# A minibinder against a DUF6752 domain-containing protein from Micrococcaceae

Target: MNDPLIEAIHEHEPLSDPLEEVNLRLAIAATDIAELRAEIVRLDRDLDESRRLNRRAAELLDLVYEHLAGNPGRTAIQDPALQRKGAGI

Starting binder: SVIEARDMKFLETVESLALRAKKIVEGYEELPKKYKKSFLKRIDKTISDIKEAIKKVGKDTEAVMKVKLDAPRELIEIAEEFDEIIAANN

Predicted structure:
Amino acid sequence: MNDPLIEAIHEHEPLSDPLEEVNLRLAIAATDIAELRAEIVRLDRDLDESRRLNRRAAELLDLVYEHLAGNPGRTAIQDPALQRKGAGI
Amino acid sequence: SVIEARDMKFLETVESLALRAKKIVEGYEELPKKYKKSFLKRIDKTISDIKEAIKKVGKDTEAVMKVKLDAPRELIEIAEEFDEIIAANN
């Protein structure tokens, strides 16, 4: 999210007009806030997806285990802990 | 921190799922040897990736998030492919 122009503005020499300097700093802050909000949205989406994938993986392994249990002479899987679903985080 | 503890718990959970998948693959006696070797190689790599991500908790948030997405995806693919083989053998 580091735009070279934005980065250069952050490190500028102070403007001689105090009002112009305040307005520049407010614009920089507004841009920074917008970038942080976009990053928060992206991270929140990624967190939700990771939780969904984890639940799906656990559900599929439970299903596979049930399919194998229909043929008990074909598998050595007898550990009850293997039937536990993935934890919600 | 709370965030680090949650990442650690998530990664430990998906590692447990990978180990569970490994036991399922190892225990299915009718699995052709080529599929067994391929599945175990993929599962072992997934476990290795998870263990590397555990080392990066608190140090590289982006690397950790990548594994949190990729590891359960790989396990889903393995489980789906394995289940198709079970169905074909029945």
């Amino acid at each position: 999210m580091n735009d070279p122009l934005i980065e250069a503005i952050h490190e500028h020499e102070p403007l001689s007009d105090p009002l112009e300097e305040v307005n520049l700093r407010l614009a920089i802050a507004a841009t920074d806030i917008a970038e942080l909000r976009a990053e928060i949205v992206r991270l929140d989406r990624d967190l939700d997806e990771s939780r969904r994938l984890n639940r799906r993986a656990a559900e599929l392994l439970d299903l596979v285990y049930e399919h194998l249990a229909g043929n008990p002479g074909r598998t050595a899987i007898q550990d009850p802990a293997l039937q536990r679903k993935g934890a919600g985080i | 921190s709370v965030i680090e503890a949650r990442d650690m718990k998530f990664l430990e959970t998906v590692e447990s799922l990978a180990l569970r998948a490994k036991k399922i693959v190892e225990g299915y006696e009718e699995l052709p040897k080529k599929y067994k070797k391929s599945f175990l190689k993929r599962i072992d790599k997934t476990i290795s990736d998870i263990k590397e991500a555990i080392k990066k908790v608190g140090k590289d948030t982006e690397a950790v998030m990548k594994v949190k997405l990729d590891a359960p995806r790989e396990l889903i693919e393995i489980a789906e492919e394995f289940d198709e083989i079970i169905a074909a053998n029945n």

The site is a helical stretch of the target from Leu43 to Leu68. One end is rich in acidic and polar residues, including Asp44, Asp46, Asp48, Ser50 and Asn54. The other is largely hydrophobic, with Ala57, Leu60, Leu61 and Val64. The 90-residue binder lays its first and third helices along this surface.

All structures and binding effects described here are inferred by computation, and none has been measured. Each step makes one or two swaps in the binder and is compared with the reference, the best design so far.

## The third helix and its neighbours

Step 1, p.Met65Phe, comes out behind in the prediction. Binder Met65, on helix 3, rests against target Asp46 and Leu47. A rigid ring may fit there less readily than a flexible methionine, but the variant has no reliable pose to confirm this.

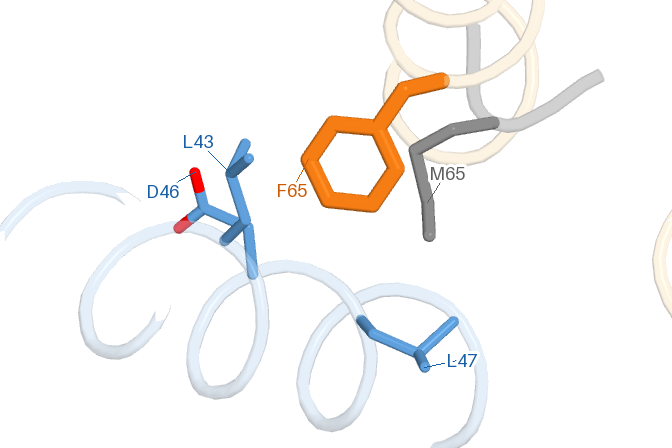
The p.Met65Phe swap beside target Leu43, Asp46 and Leu47, with the old side chain gray, the new one orange and the target's residues blue. Here and below, any dashes link polar atoms that lie close in one sampled model; the discussion ignores those that don't recur across predictions.

Step 2, p.Asn89Trp, is predicted to destabilize the complex greatly. Binder Asn89, at the end of helix 3, has no consistent partner on the target, and the tryptophan variant cannot be placed with confidence. The contacts do not explain this loss.

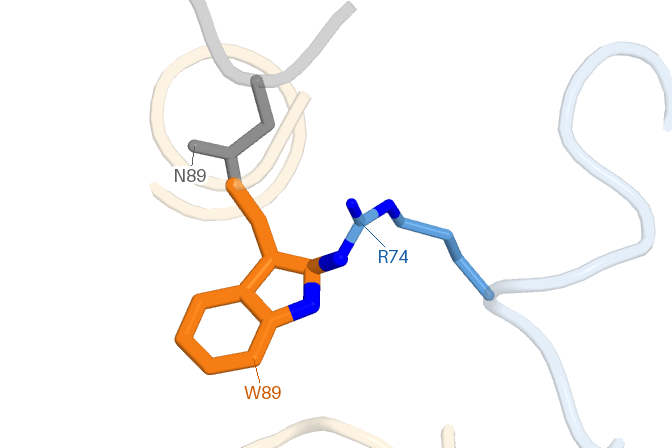
The p.Asn89Trp swap near target Arg74.

In step 3, p.Glu80Asp, the modelled interface deteriorates sharply. Binder Glu80 lies against target Leu60. Aspartate keeps the charge but is one methylene shorter, so reach may be what matters, although the variant's pose is uncertain.

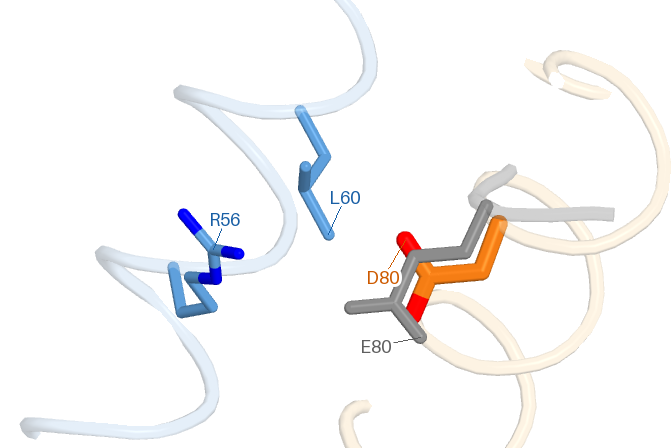
The p.Glu80Asp swap with target Arg56 and Leu60.

Step 4 combines p.Arg6Val with p.Phe82Arg and falls far behind in the prediction. Binder Arg6 has no steady contact at this stage, whereas Phe82 covers target Val64 and Leu68. A charge on that hydrophobic patch is a plausible cost, but no dependable pose emerges and neither swap is tested alone.

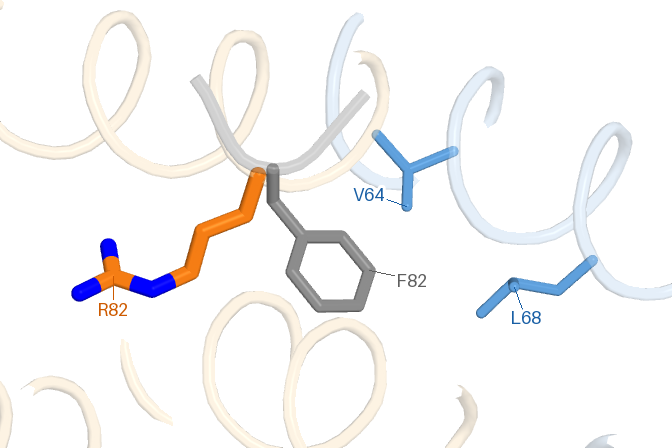
The p.Phe82Arg swap laid onto the earlier pose, beside target Val64 and Leu68.

Step 5, p.Arg20Trp with p.Phe82Ala, is predicted to destabilize the complex severely. Binder Arg20 leans on target Leu61 and forms a salt bridge with Asp62. Tryptophan cannot pair charges, and alanine offers little of the surface of binder Phe82. Either loss could matter, and the variant's placement is unresolved. The starting design remains the reference.

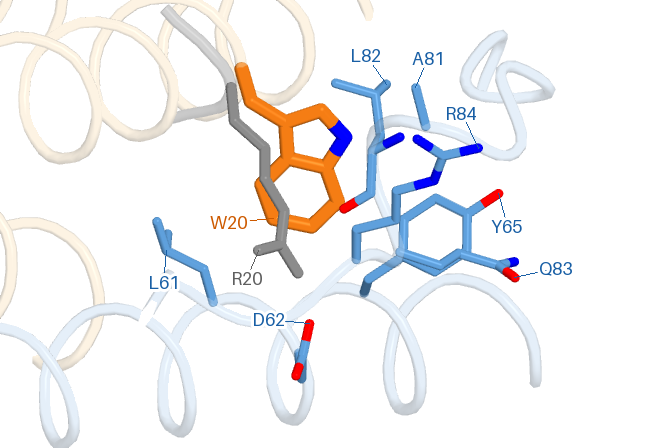
The p.Arg20Trp swap laid onto the earlier pose, near target Leu61, Asp62 and Tyr65.

## The middle of the site

Step 6, p.Leu17Gln, comes out ahead in the prediction and becomes the reference. On binder helix 1, glutamine touches target Ala58 and Leu61 just as leucine does, presumably through its methylene groups. Farther away, a backbone hydrogen bond appears between binder Gly27 and target Thr75. The local contacts offer no clear reason for the gain.

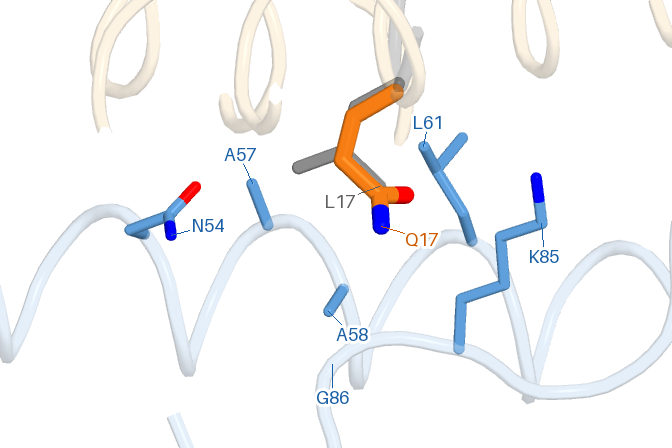
The p.Leu17Gln swap among target Asn54, Ala57, Ala58 and Leu61.

With p.Lys68Met and p.Ala79Ile in step 7, the modelled interface deteriorates. Either residue at binder position 68 only grazes target Leu47 and Ser50. Binder Ile79 reaches target Leu61 as well as Leu60, but binder Ala21 loses Leu61 and binder Arg20 loses its packing against target Asp62. The branched side chain may crowd helix 1, though its effect is not isolated.

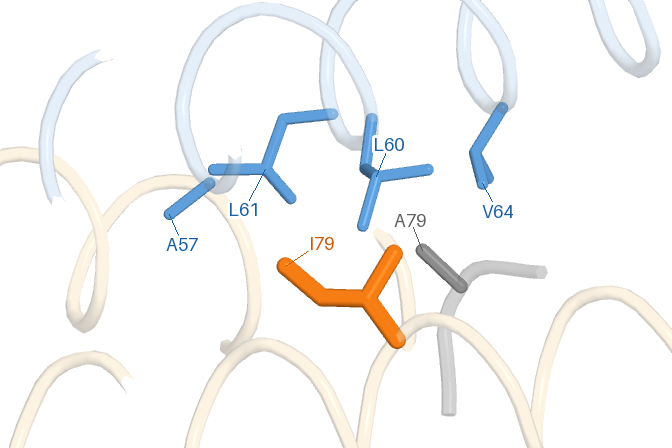
The p.Ala79Ile swap with target Ala57, Leu60, Leu61 and Val64.

Step 8, p.Phe10Asn with p.Lys68Leu, is predicted to stabilize the complex, and both swaps are carried forward. Binder Phe10 simply rests on target Ser50 and Asn54, whereas Asn10 makes backbone-mediated hydrogen bonds with target Leu47 and Asn54. Binder Leu68 bonds through its backbone to target Ser50.

Binder Arg6 now also forms salt bridges with target Asp44 and Asp48 and lies against Leu47. Some packing is lost, including that of binder Gln17 on target Leu61. The pair appears to trade this for a polar network suited to this end of the site.

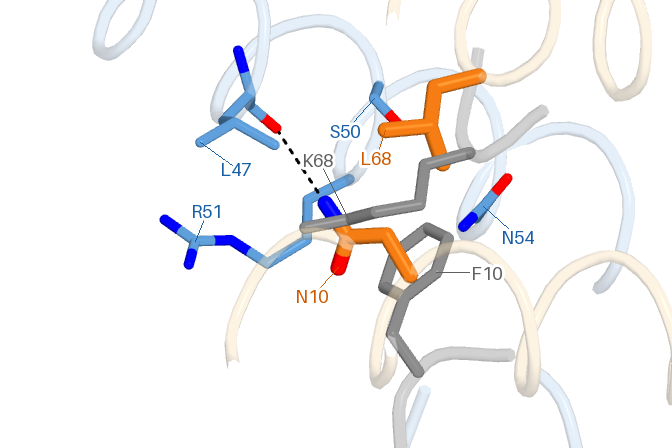
The p.Phe10Asn and p.Lys68Leu swaps with target Leu47, Ser50, Arg51 and Asn54.

Step 9, p.Pro72Trp, comes out far behind in the prediction. Binder Pro72 touches target Leu53, and tryptophan extends to Asn54 and Ala57 too. However, binder Arg6 loses both salt bridges, and binder Asn10 loses its bond to target Asn54. The bulky indole probably gains its contacts by displacing helix 1.

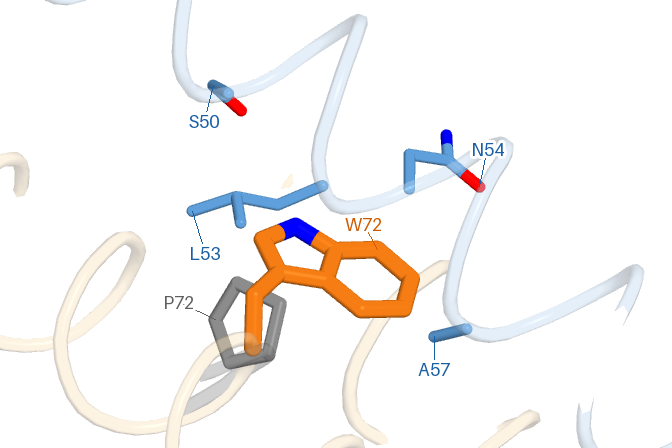
An overlay of p.Pro72Trp with target Ser50, Leu53, Asn54 and Ala57.

## Around the target's Asp46 and Glu49

In step 10, p.Leu69Lys with p.Ile76Val, the modelled interface deteriorates markedly. Binder Leu69 sits against target Glu49 and Ser50, while lysine instead pairs with Asp46. Binder Val76, a carbon smaller than isoleucine, still meets target Arg56, Ala57 and Leu60. On helix 1, Arg6 loses target Asp48, and Asn10 and Thr13 lose contacts with target Asn54.

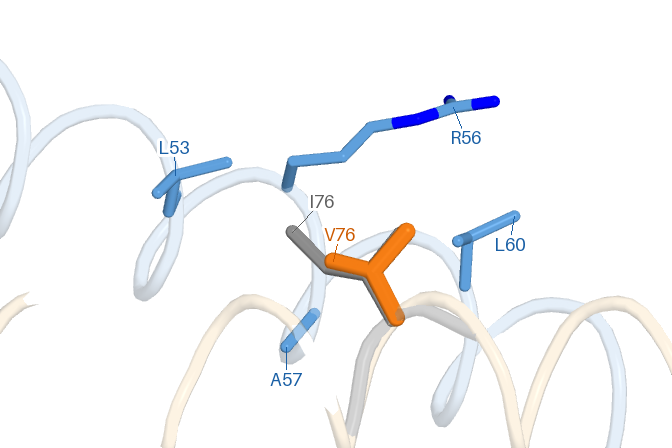
An overlay of p.Ile76Val with target Leu53, Arg56, Ala57 and Leu60.

Step 11 pairs p.Asp7Leu with p.Leu69Lys and comes out level in the prediction, so the reference stays. Binder position 7 only brushes target Leu47 before and after. Binder Lys69 again pairs with target Asp46, and the same helix 1 contacts disappear as in step 10. The comparison points to p.Ile76Val as the likelier cause of that earlier drop, perhaps through looser packing, unless p.Asp7Leu compensates here.

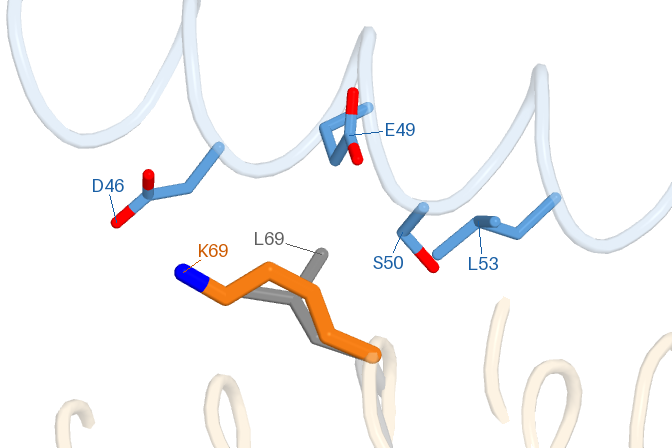
The p.Leu69Lys swap with target Asp46, Glu49, Ser50 and Leu53.

Step 12, p.Leu68Asn with p.Leu69Arg, leaves predicted stability about the same, and neither swap is kept. Binder Asn68 retains the backbone hydrogen bond to target Ser50 and adds packing there. Binder Arg69 gives up target Glu49 and Ser50 and scarcely reaches Leu53, which suggests that leucine's packing at this position is dispensable.

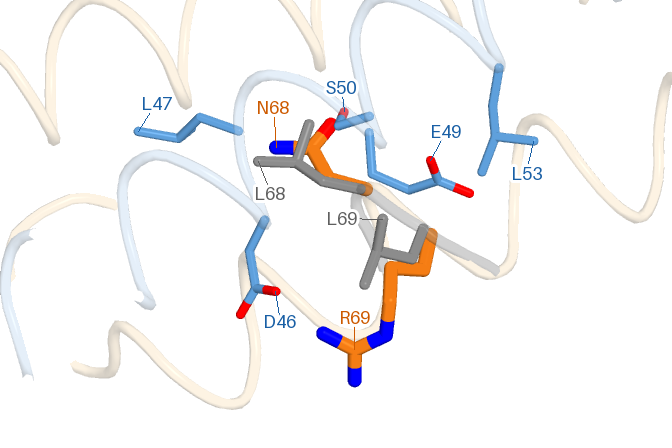
The p.Leu68Asn and p.Leu69Arg swaps near target Glu49, Ser50 and Leu53.

## The hydrophobic stretch

With p.Gln17Leu and p.Phe82Leu in step 13, the modelled interface improves, and this variant becomes the reference. Binder Gln17 by now touches only target Ala58, whereas leucine spans Asn54, Ala58 and Leu61. Binder Leu82 keeps target Val64 but not target Leu68. Nearby, binder Ala79 gains target Leu61 and binder Ile86 gains target His67, while binder Arg20 loses some packing.

Since glutamine is favored in step 6, leucine is not simply the better residue at position 17. Either the preference depends on the swaps made since, or the smaller side chain at binder position 82 supplies the gain.

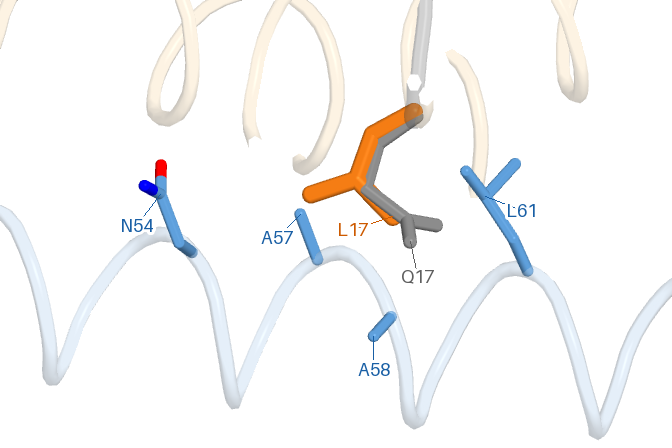
An overlay of p.Gln17Leu with target Asn54, Ala57, Ala58 and Leu61.

Step 14, p.Arg6Phe with p.Ile76Glu, is predicted to destabilize the complex strongly. The binder adopts a different pose, with Phe6 on target Leu53, and Glu76 pairing with target Arg37 and touching Ile40. Phenylalanine cannot replace the salt bridges to target Asp44 and Asp48, and a carboxylate is costly to bury against Ala57 and Leu60. Both swaps may therefore disfavor the original arrangement.

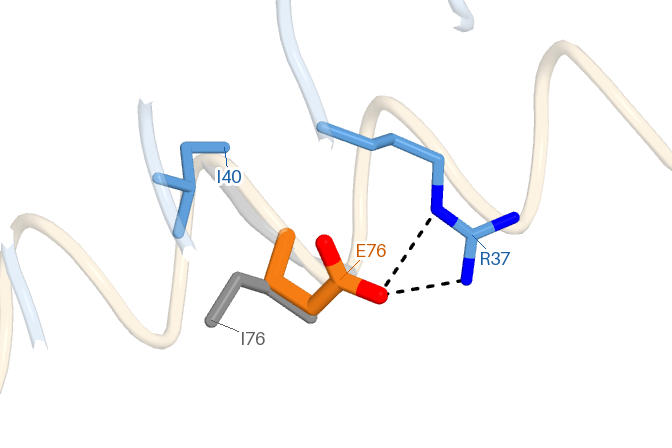
An overlay of p.Ile76Glu with target Arg37 and Ile40.

## The edges of the site

Step 15, p.Asp83Arg, draws level in the prediction and is not kept. Binder Asp83 hydrogen-bonds to target His67, whereas arginine lies against Val64. Elsewhere, binder Lys23 gains a salt bridge to target Asp79. The exchanges seem to balance.

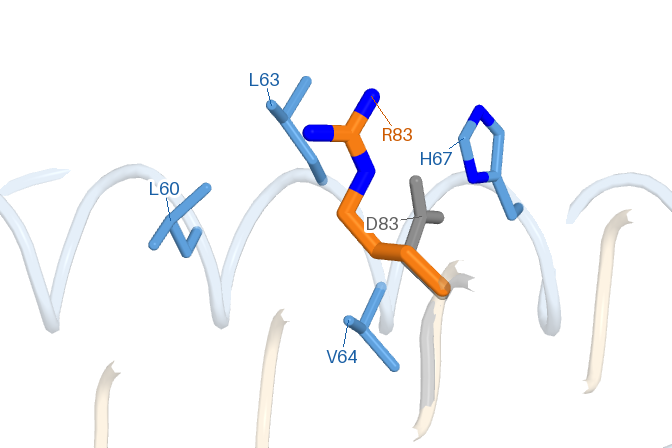
An overlay of p.Asp83Arg with target Leu60, Leu63, Val64 and His67.

Step 16 combines p.Tyr28Gln with p.Leu68Gly and comes out behind in the prediction. Binder Gln28, in a loop, still touches target Leu68, and binder Gly68 keeps the backbone bond to target Ser50. However, binder Asn10 loses its hydrogen bond to Ser50, and binder Ile24 loses target Leu61. Glycine may loosen helix 3, or glutamine may cover the target less well than a ring.

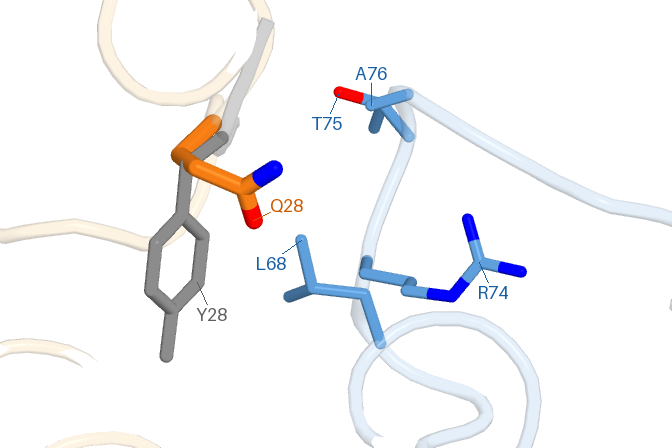
An overlay of p.Tyr28Gln with target Leu68, Arg74, Thr75 and Ala76.

After p.Arg6Lys and p.Arg20Tyr in step 17, the modelled interface is about as good as before, and the reference stands. Binder Lys6 keeps target Asp44 and Leu47 but not Asp48. Binder Tyr20 replaces the salt bridge to target Asp62 with a hydrogen bond and rests on Leu61. Each swap plausibly preserves enough of arginine's role.

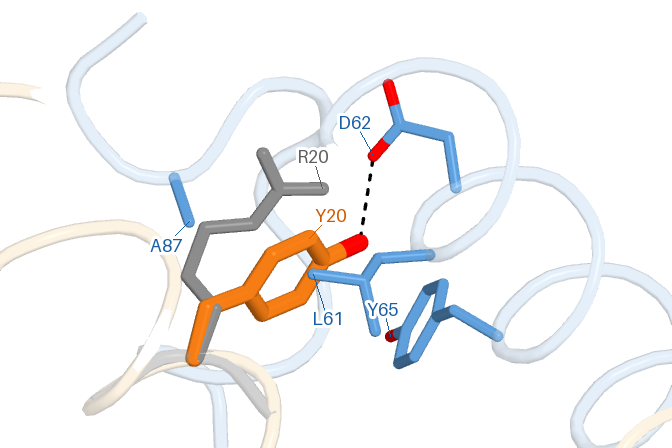
An overlay of p.Arg20Tyr with target Leu61, Asp62 and Tyr65.

Step 18, p.Ile3Met with p.Met65His, ties with the reference in the prediction and is not adopted. Binder residue 3 shifts from target Leu47 to Leu43 and Asp44. Binder His65 keeps target Asp46 and Leu47, adds Leu43 and hydrogen-bonds to Asp46. A ring can evidently fit here, so phenylalanine's difficulty in step 1 may reflect its greater size or lack of polarity, although the surrounding sequence differs.

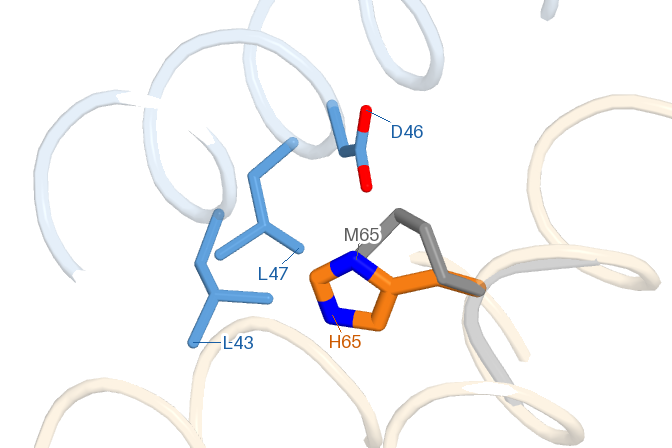
An overlay of p.Met65His with target Leu43, Asp46 and Leu47.

## The whole interface

The best design is the reference from step 13, which is far ahead of the start in the prediction. It carries p.Phe10Asn, p.Lys68Leu and p.Phe82Leu, with position 17 back at leucine.

Final binder: SVIEARDMKNLETVESLALRAKKIVEGYEELPKKYKKSFLKRIDKTISDIKEAIKKVGKDTEAVMKVLLDAPRELIEIAEELDEIIAANN

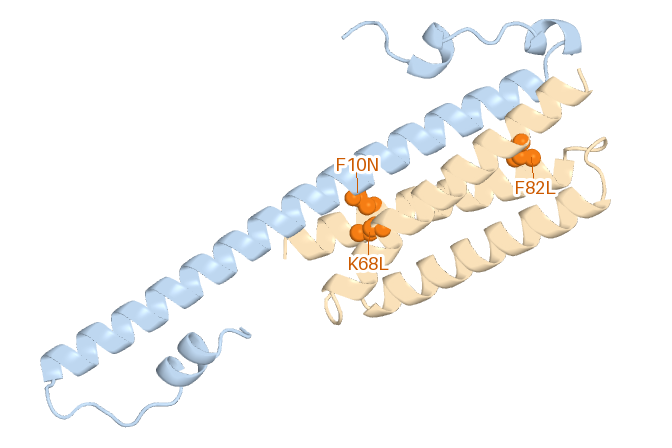
The final complex, with the target pale blue, the binder pale orange and side chains that differ from the start as orange spheres.

At the target's polar end, the predictions favor a positive side chain at binder position 6, facing target Asp44 and Asp48. They also favor a small hydrogen-bonding residue at binder position 10, near target Ser50 and Asn54, together with leucine at binder position 68. Along the hydrophobic stretch they favor modest aliphatic side chains on the binder: Ile76, Ala79 and the pair Leu17 and Leu82, although glutamine can also serve at 17. Binder position 80 does better with glutamate than aspartate, and position 20 suits a polar partner for target Asp62.

Binder positions 3, 7, 69 and 83 appear more tolerant. The predictions argue against tryptophan at 72 or 89 and phenylalanine at 65. Less certainly, because the swaps come in pairs, they discourage charge at 76 or 82, valine at 76, alanine at 82, extra bulk at 79 and glycine at 68. Added contact at one position is not expected to help if it costs the neighbouring helix its hold on the target.